Interviewer: The target is the DUF4176 domain-containing protein from Allobaculum stercoricanis: MKDFLPLGTIVTLKGGSKRVMIVGRLQQETNNQMIYDYSAVCWPEGMIDSKQVYLFNHEDLAMIWFIGYQDQEEFEVRASLERECSKLNRQSTSL

The starting antibody Fv, numbered sequentially along its heavy (H:) and light (L:) chains, is: VH: QVQLKESGPGLVAPSQSLSITCTVSGFSETVYFDNWVRQPPGKGLEWLGMISSDGIIAYNSALKSRLSISKDNSKSQVFLKMNSLHTDDTARYYCARMVDPRYIYWGQGTTLTVSS VL: DIQMTQSPASLSASVGETVTITCRASGNIFTMLAWYQQKQGKSPQLLVYYADKLADGVPSRFSGSGSGTQYSLKINSLQPEDFGSYYCQHLGWPPLTFGGGTKLEIK

A model of the two together, with the target as the first chain:
């Protein structure tokens, strides 16, 4: 996957109707090796507690309701995330 | 097996209103998006609007003032209403249910002719 | 609103040839793009979702590619049943805009 959504993007996921807002990208769960494309919090509630954080991949999206803010600084971070994601894919493939 | 069937008036005079009903059967998912799409004779597809299973509605910006989408969950029906019809609203009208990007179920469409 | 510019509008090709249809979005659509095939008198049928994922039952001679604003559908080794119309659609957020379509005809 090459094009990460910008932070602040609001989406719904497959099988769910609750809207969530993306707050992190290329996120690893603590104490496991699972890496997800996104972390998100409930919309519009935000981060109420850690149980309200969603981890998912780009392929889990059902609909985008709002695209987050994008500028040159965000584009540069996104490019860095793409490079890191490519390294992780090569590691997975070489197993 | 999921089936969508559009039902409409066939022929309508200009300035009148269109009402089309989409009836859905064989569907068990609780999260979905129902879309209305039209296709004028010999032309391309045009997205008209949608209603989510939770009742969130969006419309084609150019047609928004004339469109109304609603639903009746108890009858598994979705409705399209279009006011102030013109002859260039003549088209085949489809409903399509999207569960997620992998699964889009189309009806066969129903033809509307707008003529004096 | 995202506008989808699809090209070519029409295309003639022979059985066995390889063709490419393109779709340009007016802004980044983050691979949230579908390709449809529509045969004369029939409803559209999904070919590709997320720009490059084949829908169930679609022959492997179809492939999608692209990112950002530029997307393509490639059909290898055309078969008689591949002739018809093709549409791209933005699936990311409303309005879910279609491209203008490409009519693929037998030469």
């Amino acid at each position: 996957m090459k094009d990460f959504l910008p932070l602040g993007t609001i989406v719904t996921l497959k099988g769910g109707s609750k809207r969530v807002m993306i707050v992190g990208r290329l996120q690893q769960e603590t104490n496991n090796q699972m890496i997800y494309d996104y972390s998100a919090v409930c919309w519009p509630e935000g981060m109420i507690d850690s149980k309200q954080v969603y981890l998912f991949n780009h392929e889990d999206l059902a609909m985008i309701w709002f695209i987050g803010y994008q500028d040159q600084e965000e584009f540069e971070v996104r490019a860095s995330l793409e490079r890191e994601c490519s390294k992780l894919n090569r590691q997975s493939t070489s197993l | 097996q999921v089936q969508l069937k559009e039902s409409g008036p066939g022929l309508v005079a200009p300035s009148q209103s269109l009402s089309i009903t989409c009836t859905v059967s064989g569907f068990s998912e609780t999260v979905y998006f129902d879309n209305w799409v039209r296709q004028p004779p010999g032309k391309g597809l045009e997205w008209l609007g949608m209603i989510s299973s939770d009742g969130i509605i969006a419309y084609n910006s150019a047609l928004k003032s004339r469109l109304s989408i609603s639903k009746d969950n108890s009858k598994s029906q979705v409705f399209l209403k279009m006011n102030s019809l013109h002859t260039d609203d003549t088209a085949r009208y489809y409903c399509a249910r999207m569960v997620d990007p992998r699964y889009i179920y189309w009806g066969q469409g129903t033809t509307l002719t707008v003529s004096s | 609103d995202i506008q989808m510019t699809q090209s070519p509008a029409s295309l003639s090709a022979s059985v066995g040839e390889t063709v490419t249809i393109t779709c340009r979005a007016s802004g980044n659509i983050f691979t949230m793009l579908a390709w449809y095939q529509q045969k004369q008198g029939k409803s559209p049928q999904l070919l590709v979702y997320y720009a490059d994922k084949l829908a169930d039952g679609v022959p492997s001679r179809f492939s999608g590619s692209g990112s950002g604003t530029q997307y393509s559908l490639k059909i290898n080794s055309l078969q008689p049943e591949d002739f018809g119309s093709y549409y791209c659609q933005h699936l990311g957020w409303p309005p879910l805009t279609f491209g203008g379509g490409t009519k693929l005809e037998i030469k």

Designer: Every structure and outcome here is a computed prediction, and none is a laboratory measurement.

Interviewer: The first candidate combines H: aspartate 54 to asparagine, H: aspartate 100 to leucine and H: arginine 102 to glycine. What do the old residues touch?

Designer: H:Asp54 hydrogen-bonds to the target's Ser17. H:Asp100 rests against target Lys14, and H:Arg102 brings a like charge near that lysine. Computed binding goes down, so the starting design remains the template. There is no reliable model of the new complex. Losing an acid beside Lys14 or loosening the loop with glycine might contribute, but the edits can't be separated.

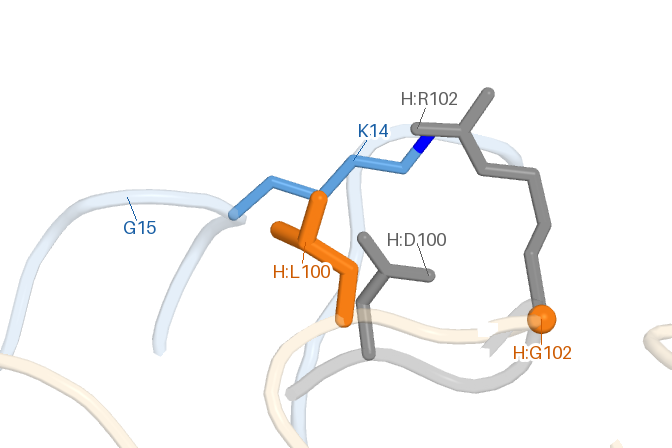
H: aspartate 100 to leucine and H: arginine 102 to glycine near target Lys14 and Gly15, with old side chains gray, new ones orange and target residues blue. The close-ups each come from a single predicted structure, whose polar contacts are dashed; a bond that most other predictions lack is treated as absent in the text.

Interviewer: What about L: phenylalanine 30 to arginine?

Designer: L:Phe30, in the first light-chain loop, lies against the target's Asp3, Phe4, Leu5, Pro6 and Ile67, while its backbone hydrogen-bonds to His58. This candidate is expected to be a much weaker binder, and no dependable pose emerges. The patch is mostly hydrophobic, so a flexible, charged side chain is probably a poor substitute for the ring, even with Asp3 nearby.

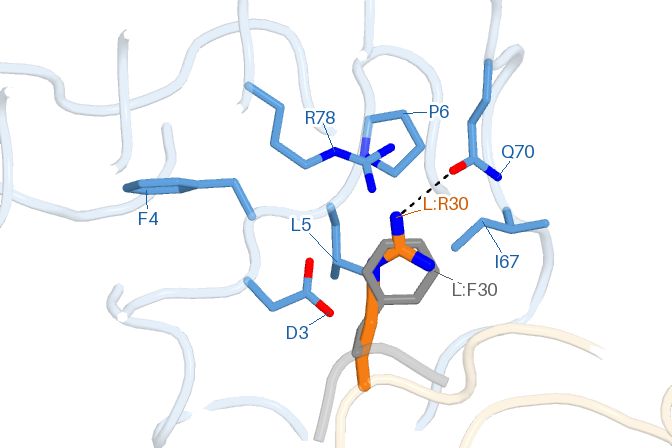
L: phenylalanine 30 to arginine among target Asp3, Phe4, Leu5, Pro6 and Ile67.

Interviewer: Suppose we take L: phenylalanine 30 to isoleucine, with L: threonine 31 to arginine and L: tyrosine 50 to valine.

Designer: Besides the ring's patch, that involves L:Thr31, which hydrogen-bonds to target His58, and L:Tyr50, which leans on target Glu59 and hydrogen-bonds to the backbone of Glu59 and Leu61. The calculation strongly disfavors the combination and gives no trustworthy pose. Isoleucine is hydrophobic but lacks a broad flat face, and valine can't replace the tyrosine's hydrogen bonds. Either could matter, as could the arginine.

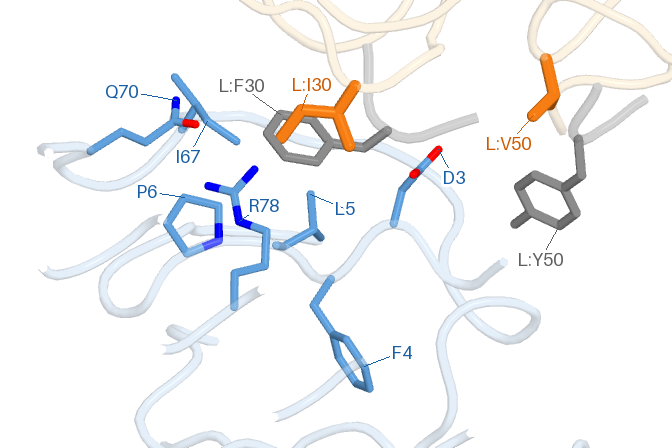
L: phenylalanine 30 to isoleucine and L: tyrosine 50 to valine, with target residues including Phe4, Leu5, Pro6 and Ile67.

Interviewer: How about H: phenylalanine 33 to serine, H: aspartate 54 to glycine and L: proline 94 to glycine?

Designer: H:Phe33 sits on the target's Met63 and Trp65, H:Asp54 has its bond to Ser17, and L:Pro94 only grazes Met63 and Ile64. Computed binding falls sharply, leaving the pose uncertain. Stripping a ring from that hydrophobic strand is a plausible cause, though two new glycines could also make their loops floppier.

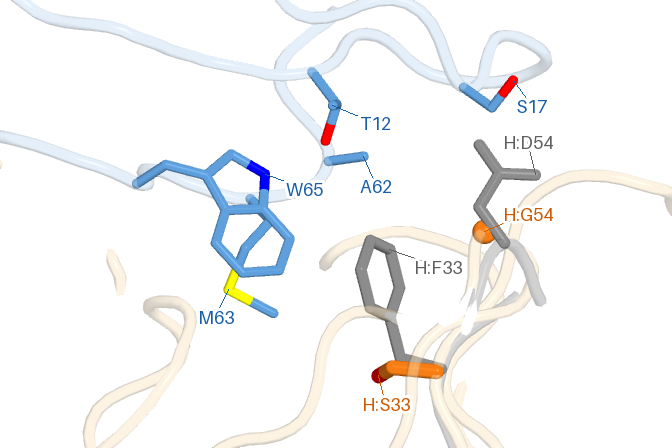
H: phenylalanine 33 to serine and H: aspartate 54 to glycine, laid onto the template's pose near target Ser17, Met63 and Trp65.

Interviewer: And L: tryptophan 93 to glutamate?

Designer: L:Trp93, in the third light-chain loop, contacts the target's Ile64 and Ile67. The candidate is expected to be a far stronger binder and becomes the template. L:Glu93 lies against Phe66 and Ile67 and hydrogen-bonds to the Ile67 backbone. L:Gly92 loses its backbone bond to Ile64, but H:Phe33 now reaches target Thr12 and Ala62, and H:Asp100 also reaches Ala62. Those heavy-chain gains suggest that the bulky tryptophan was keeping the whole Fv from settling.

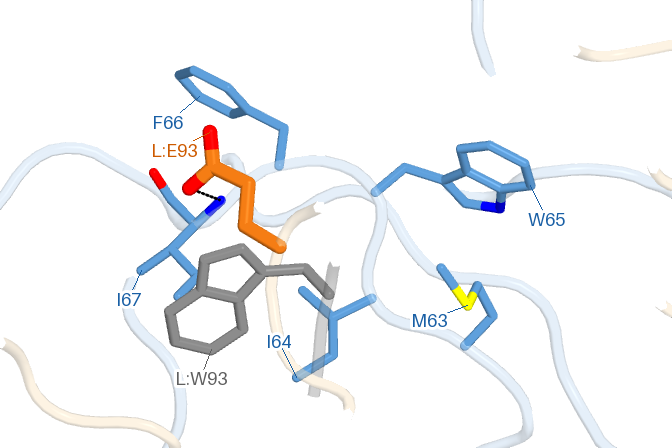
L: tryptophan 93 to glutamate beside target Ile64, Trp65, Phe66 and Ile67.

Interviewer: On that template, what does H: methionine 50 to phenylalanine do?

Designer: H:Met50 touches target Met63 and Trp65. The edit is disfavored by the calculation. The ring keeps both partners, yet H:Phe33 and H:Asp100 lose Ala62, and L:Glu93 loses its hydrogen bond. A rigid ring may prop the surfaces apart where methionine can bend to fit.

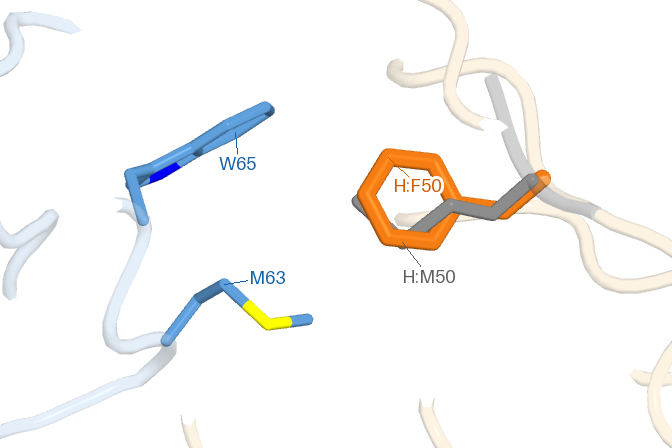
H: methionine 50 to phenylalanine against target Met63 and Trp65.

Interviewer: Another candidate has H: aspartate 100 to asparagine, L: asparagine 28 to aspartate and L: isoleucine 29 to valine.

Designer: H:Asp100 contacts target Lys14 and Ala62, L:Asn28 hydrogen-bonds to target Asp3, and L:Ile29 has no lasting contact with the target. Computed binding goes up, and all three edits join the template. H:Asn100 keeps the same neighbors, and L:Val29 still makes no steady contact. L:Asp28 forms a salt bridge with target Arg78, although it sits near the like charge of Asp3. H:Arg102 also no longer lies close to Lys14. The new bridge and that eased repulsion could both help, but no edit can take the credit alone.

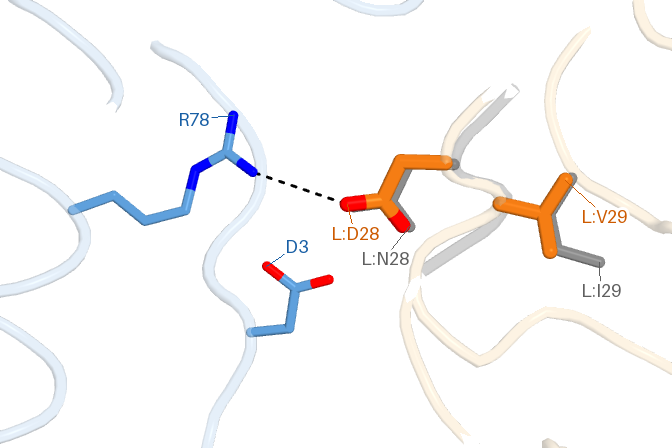
L: asparagine 28 to aspartate and L: isoleucine 29 to valine, with target Asp3 and Arg78.

Interviewer: What happens with L: threonine 31 to isoleucine by itself?

Designer: L:Thr31 has its hydrogen bond to target His58. Computed binding is essentially unchanged, so the template keeps threonine. Isoleucine rests against His58 instead, which suggests that nonpolar contact can stand in for that bond.

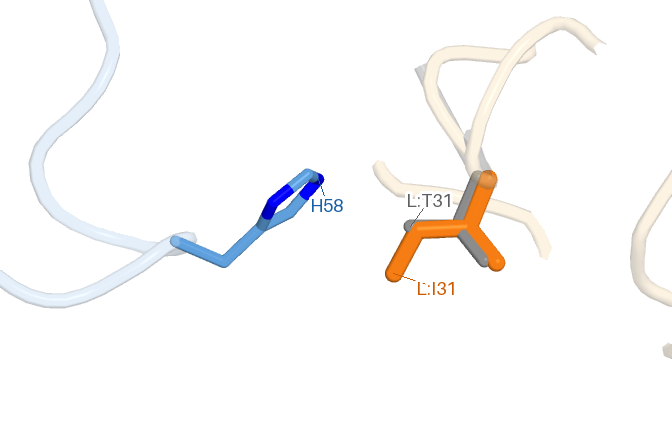
L: threonine 31 to isoleucine next to target His58.

Interviewer: And L: tyrosine 50 to histidine?

Designer: L:Tyr50 contacts target Glu59 and bonds to the backbone there and at Leu61. We expect a weaker binder. Histidine keeps the Glu59 contact and the Leu61 bond, but loses the bond to Glu59. Across the interface, H:Asp54 regains a bond to Ser17, while H:Phe33 loses Thr12, H:Ser52 loses Trp65 and H:Asn100 loses Ala62. The shorter side chain seems unable to serve both backbone groups, and the Fv may shift as a result.

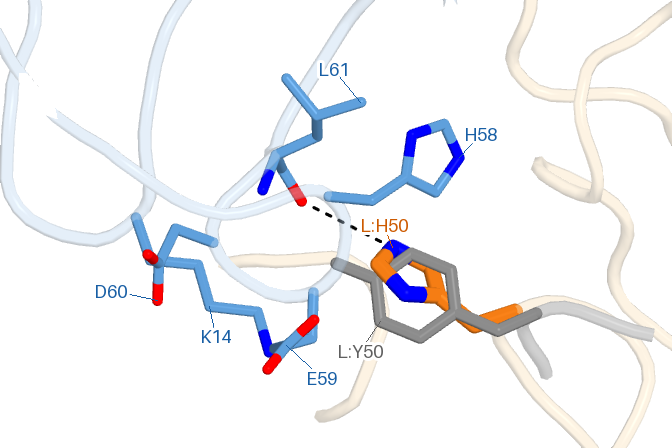
L: tyrosine 50 to histidine by target His58, Glu59, Asp60 and Leu61.

Interviewer: Consider H: serine 52 to arginine, H: aspartate 54 to tryptophan and L: leucine 91 to glycine.

Designer: H:Ser52 sits against target Trp65. H:Asp54 only brushes Ser17 in this template, and L:Leu91 hardly reaches Ile64. The set is heavily disfavored by the calculation, with no convincing placement on the target. Two large side chains might crowd the second heavy-chain loop, or losing the leucine might leave its own loop unsupported. Without a pose, both remain guesses.

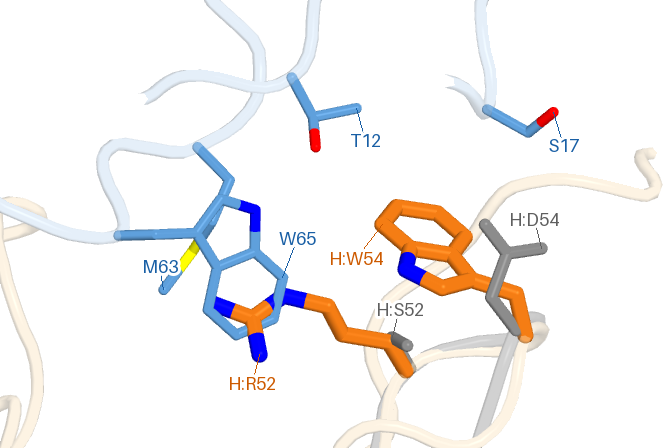
H: aspartate 54 to tryptophan and H: serine 52 to arginine, laid onto the template's pose near target Ser17, Met63 and Trp65.

Interviewer: What about L: glycine 92 to arginine?

Designer: L:Gly92 makes only glancing contact with target Ile64. Here computed binding drops. The arginine reaches Ile67, and L:Gly68 in the framework gains a backbone bond to Asp3. However, L:Phe30 loses contact with Arg78, L:Glu93 with Phe66, and L:Pro94 with Met63. Making room for a long side chain probably displaces its neighbors.

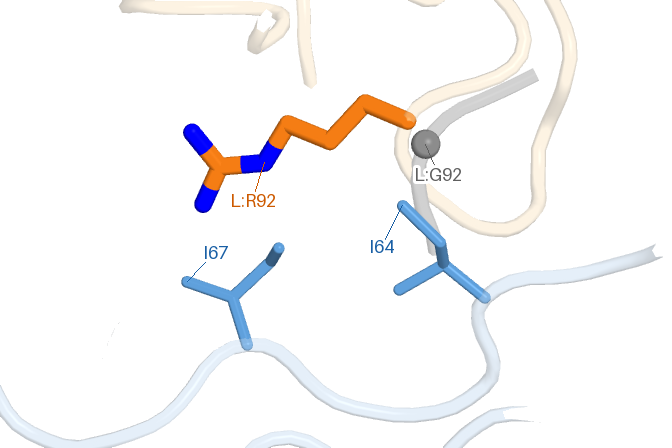
L: glycine 92 to arginine near target Ile64 and Ile67.

Interviewer: Now take H: aspartate 54 to asparagine, L: tyrosine 50 to histidine and L: glutamate 93 to tyrosine together.

Designer: H:Asp54 skims target Ser17, L:Tyr50 holds the backbone at Glu59 and Leu61, and L:Glu93 meets Phe66 and Ile67. This is expected to be a far weaker binder, and its pose is unresolved. The histidine is already unfavorable alone. A large ring at L:93 may add the crowding suspected for tryptophan, though this candidate doesn't isolate that.

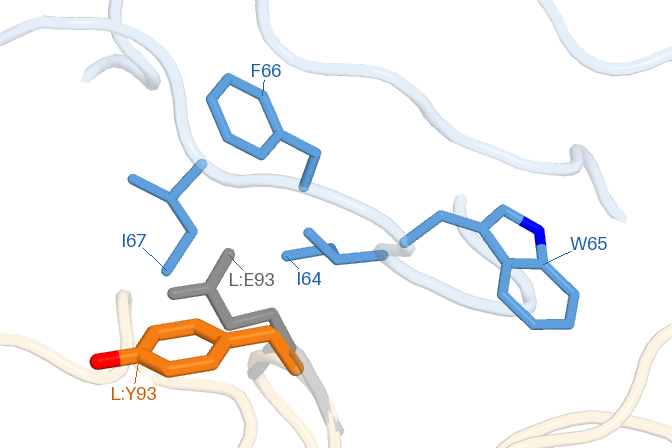
L: glutamate 93 to tyrosine, laid onto the template's pose beside target Ile64, Trp65, Phe66 and Ile67.

Interviewer: How does H: valine 31 to proline fare?

Designer: H:Val31 lies on the target loop at Gly16 and Ser17. The calculation shows no real preference, and valine stays. Proline touches Thr12, Gly15 and Gly16, apparently trading one modest set of contacts for another.

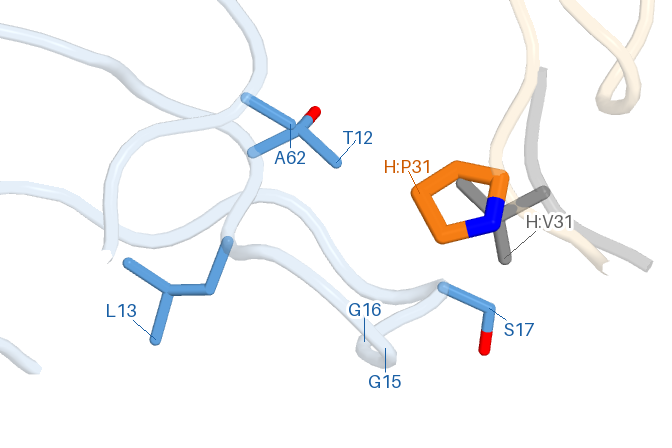
H: valine 31 to proline near target Thr12, Gly15, Gly16 and Ser17.

Interviewer: And L: glutamate 93 to alanine?

Designer: L:Glu93 contacts target Phe66 and Ile67 and bonds to the latter's backbone. Computed binding holds about level, so the template stands. Alanine touches both residues without the hydrogen bond. That implies the earlier gain owes more to removing tryptophan than to glutamate's charge or bond.

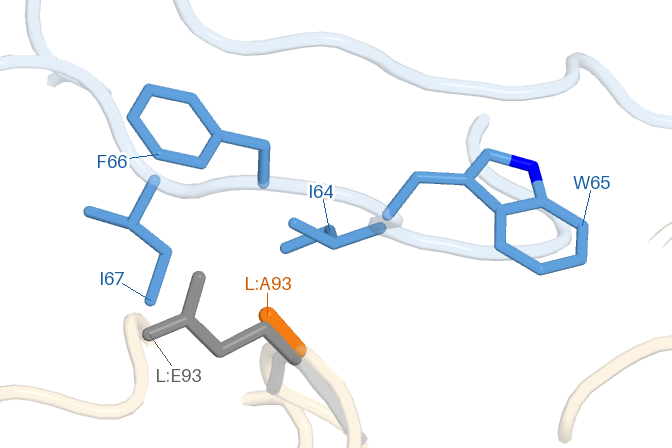
L: glutamate 93 to alanine beside target Phe66 and Ile67.

Interviewer: What about H: valine 31 to tyrosine, H: isoleucine 56 to tyrosine and L: glutamate 93 to aspartate?

Designer: H:Val31 touches target Gly16 and Ser17, H:Ile56 touches Arg19 and Trp65, and L:Glu93 has the contacts just described. Computed binding goes down steeply. Both tyrosines keep the old partners and add none. L:Asp93 retains Ile67 but loses Phe66 and the hydrogen bond. H:Asn100 loses Ala62, while H:Asp54 bonds to Ser17. Since alanine manages without the bond at L:93, its loss is an unlikely explanation. The added bulk or the shorter acid may fit poorly, but the contacts don't account for so large a drop.

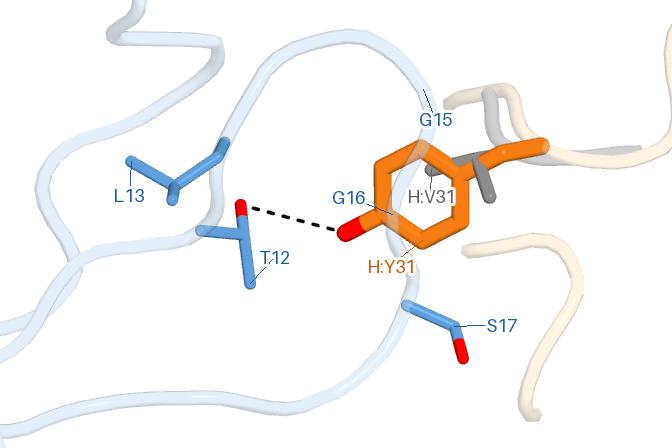
H: valine 31 to tyrosine near target Thr12, Gly15, Gly16 and Ser17.

Interviewer: Which design comes out best overall?

Designer: The template carrying L: tryptophan 93 to glutamate, H: aspartate 100 to asparagine, L: asparagine 28 to aspartate and L: isoleucine 29 to valine. It is expected to be a much stronger binder than the starting design, and its interface is modelled with confidence.

Its sequence is: VH: QVQLKESGPGLVAPSQSLSITCTVSGFSETVYFDNWVRQPPGKGLEWLGMISSDGIIAYNSALKSRLSISKDNSKSQVFLKMNSLHTDDTARYYCARMVNPRYIYWGQGTTLTVSS VL: DIQMTQSPASLSASVGETVTITCRASGDVFTMLAWYQQKQGKSPQLLVYYADKLADGVPSRFSGSGSGTQYSLKINSLQPEDFGSYYCQHLGEPPLTFGGGTKLEIK

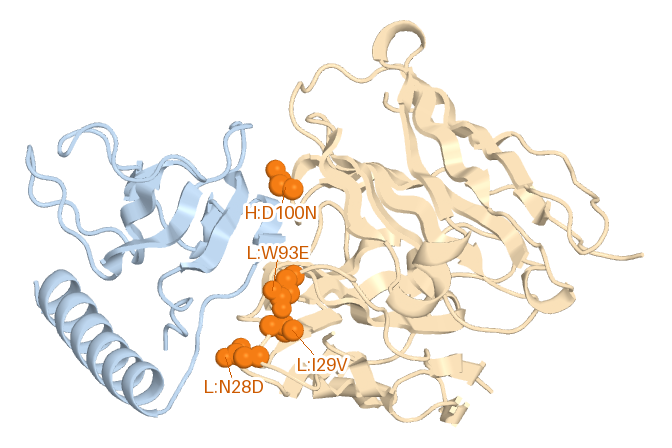
The whole final complex, with the target pale blue, the binder pale orange and side chains that differ from the start as orange spheres.

Interviewer: So what does this target want from a binder?

Designer: The predictions favor an aromatic ring at L:30 on the target's Phe4, Leu5, Pro6 and Ile67, and tyrosine at L:50 to bond to the backbone of Glu59 and Leu61. They favor hydrophobic cover over Met63 and Trp65, supplied by H:Phe33, the flexible H:Met50, H:Ile56, L:Pro94 and L:Leu96, though of these only H:Met50 is changed in isolation.

At L:93, glutamate or alanine suits the surface by Phe66 and Ile67. An acid at L:28 facing Arg78, valine at L:29 and asparagine at H:100 are favored as a group. There is latitude at L:31 for threonine or isoleucine, and at H:31 for valine or proline.

The predictions argue against tryptophan at L:93, phenylalanine at H:50, histidine at L:50, and arginine at L:30 or L:92. Extra bulk deserves particular caution, because a larger side chain can keep or gain local contacts while costing others across the interface.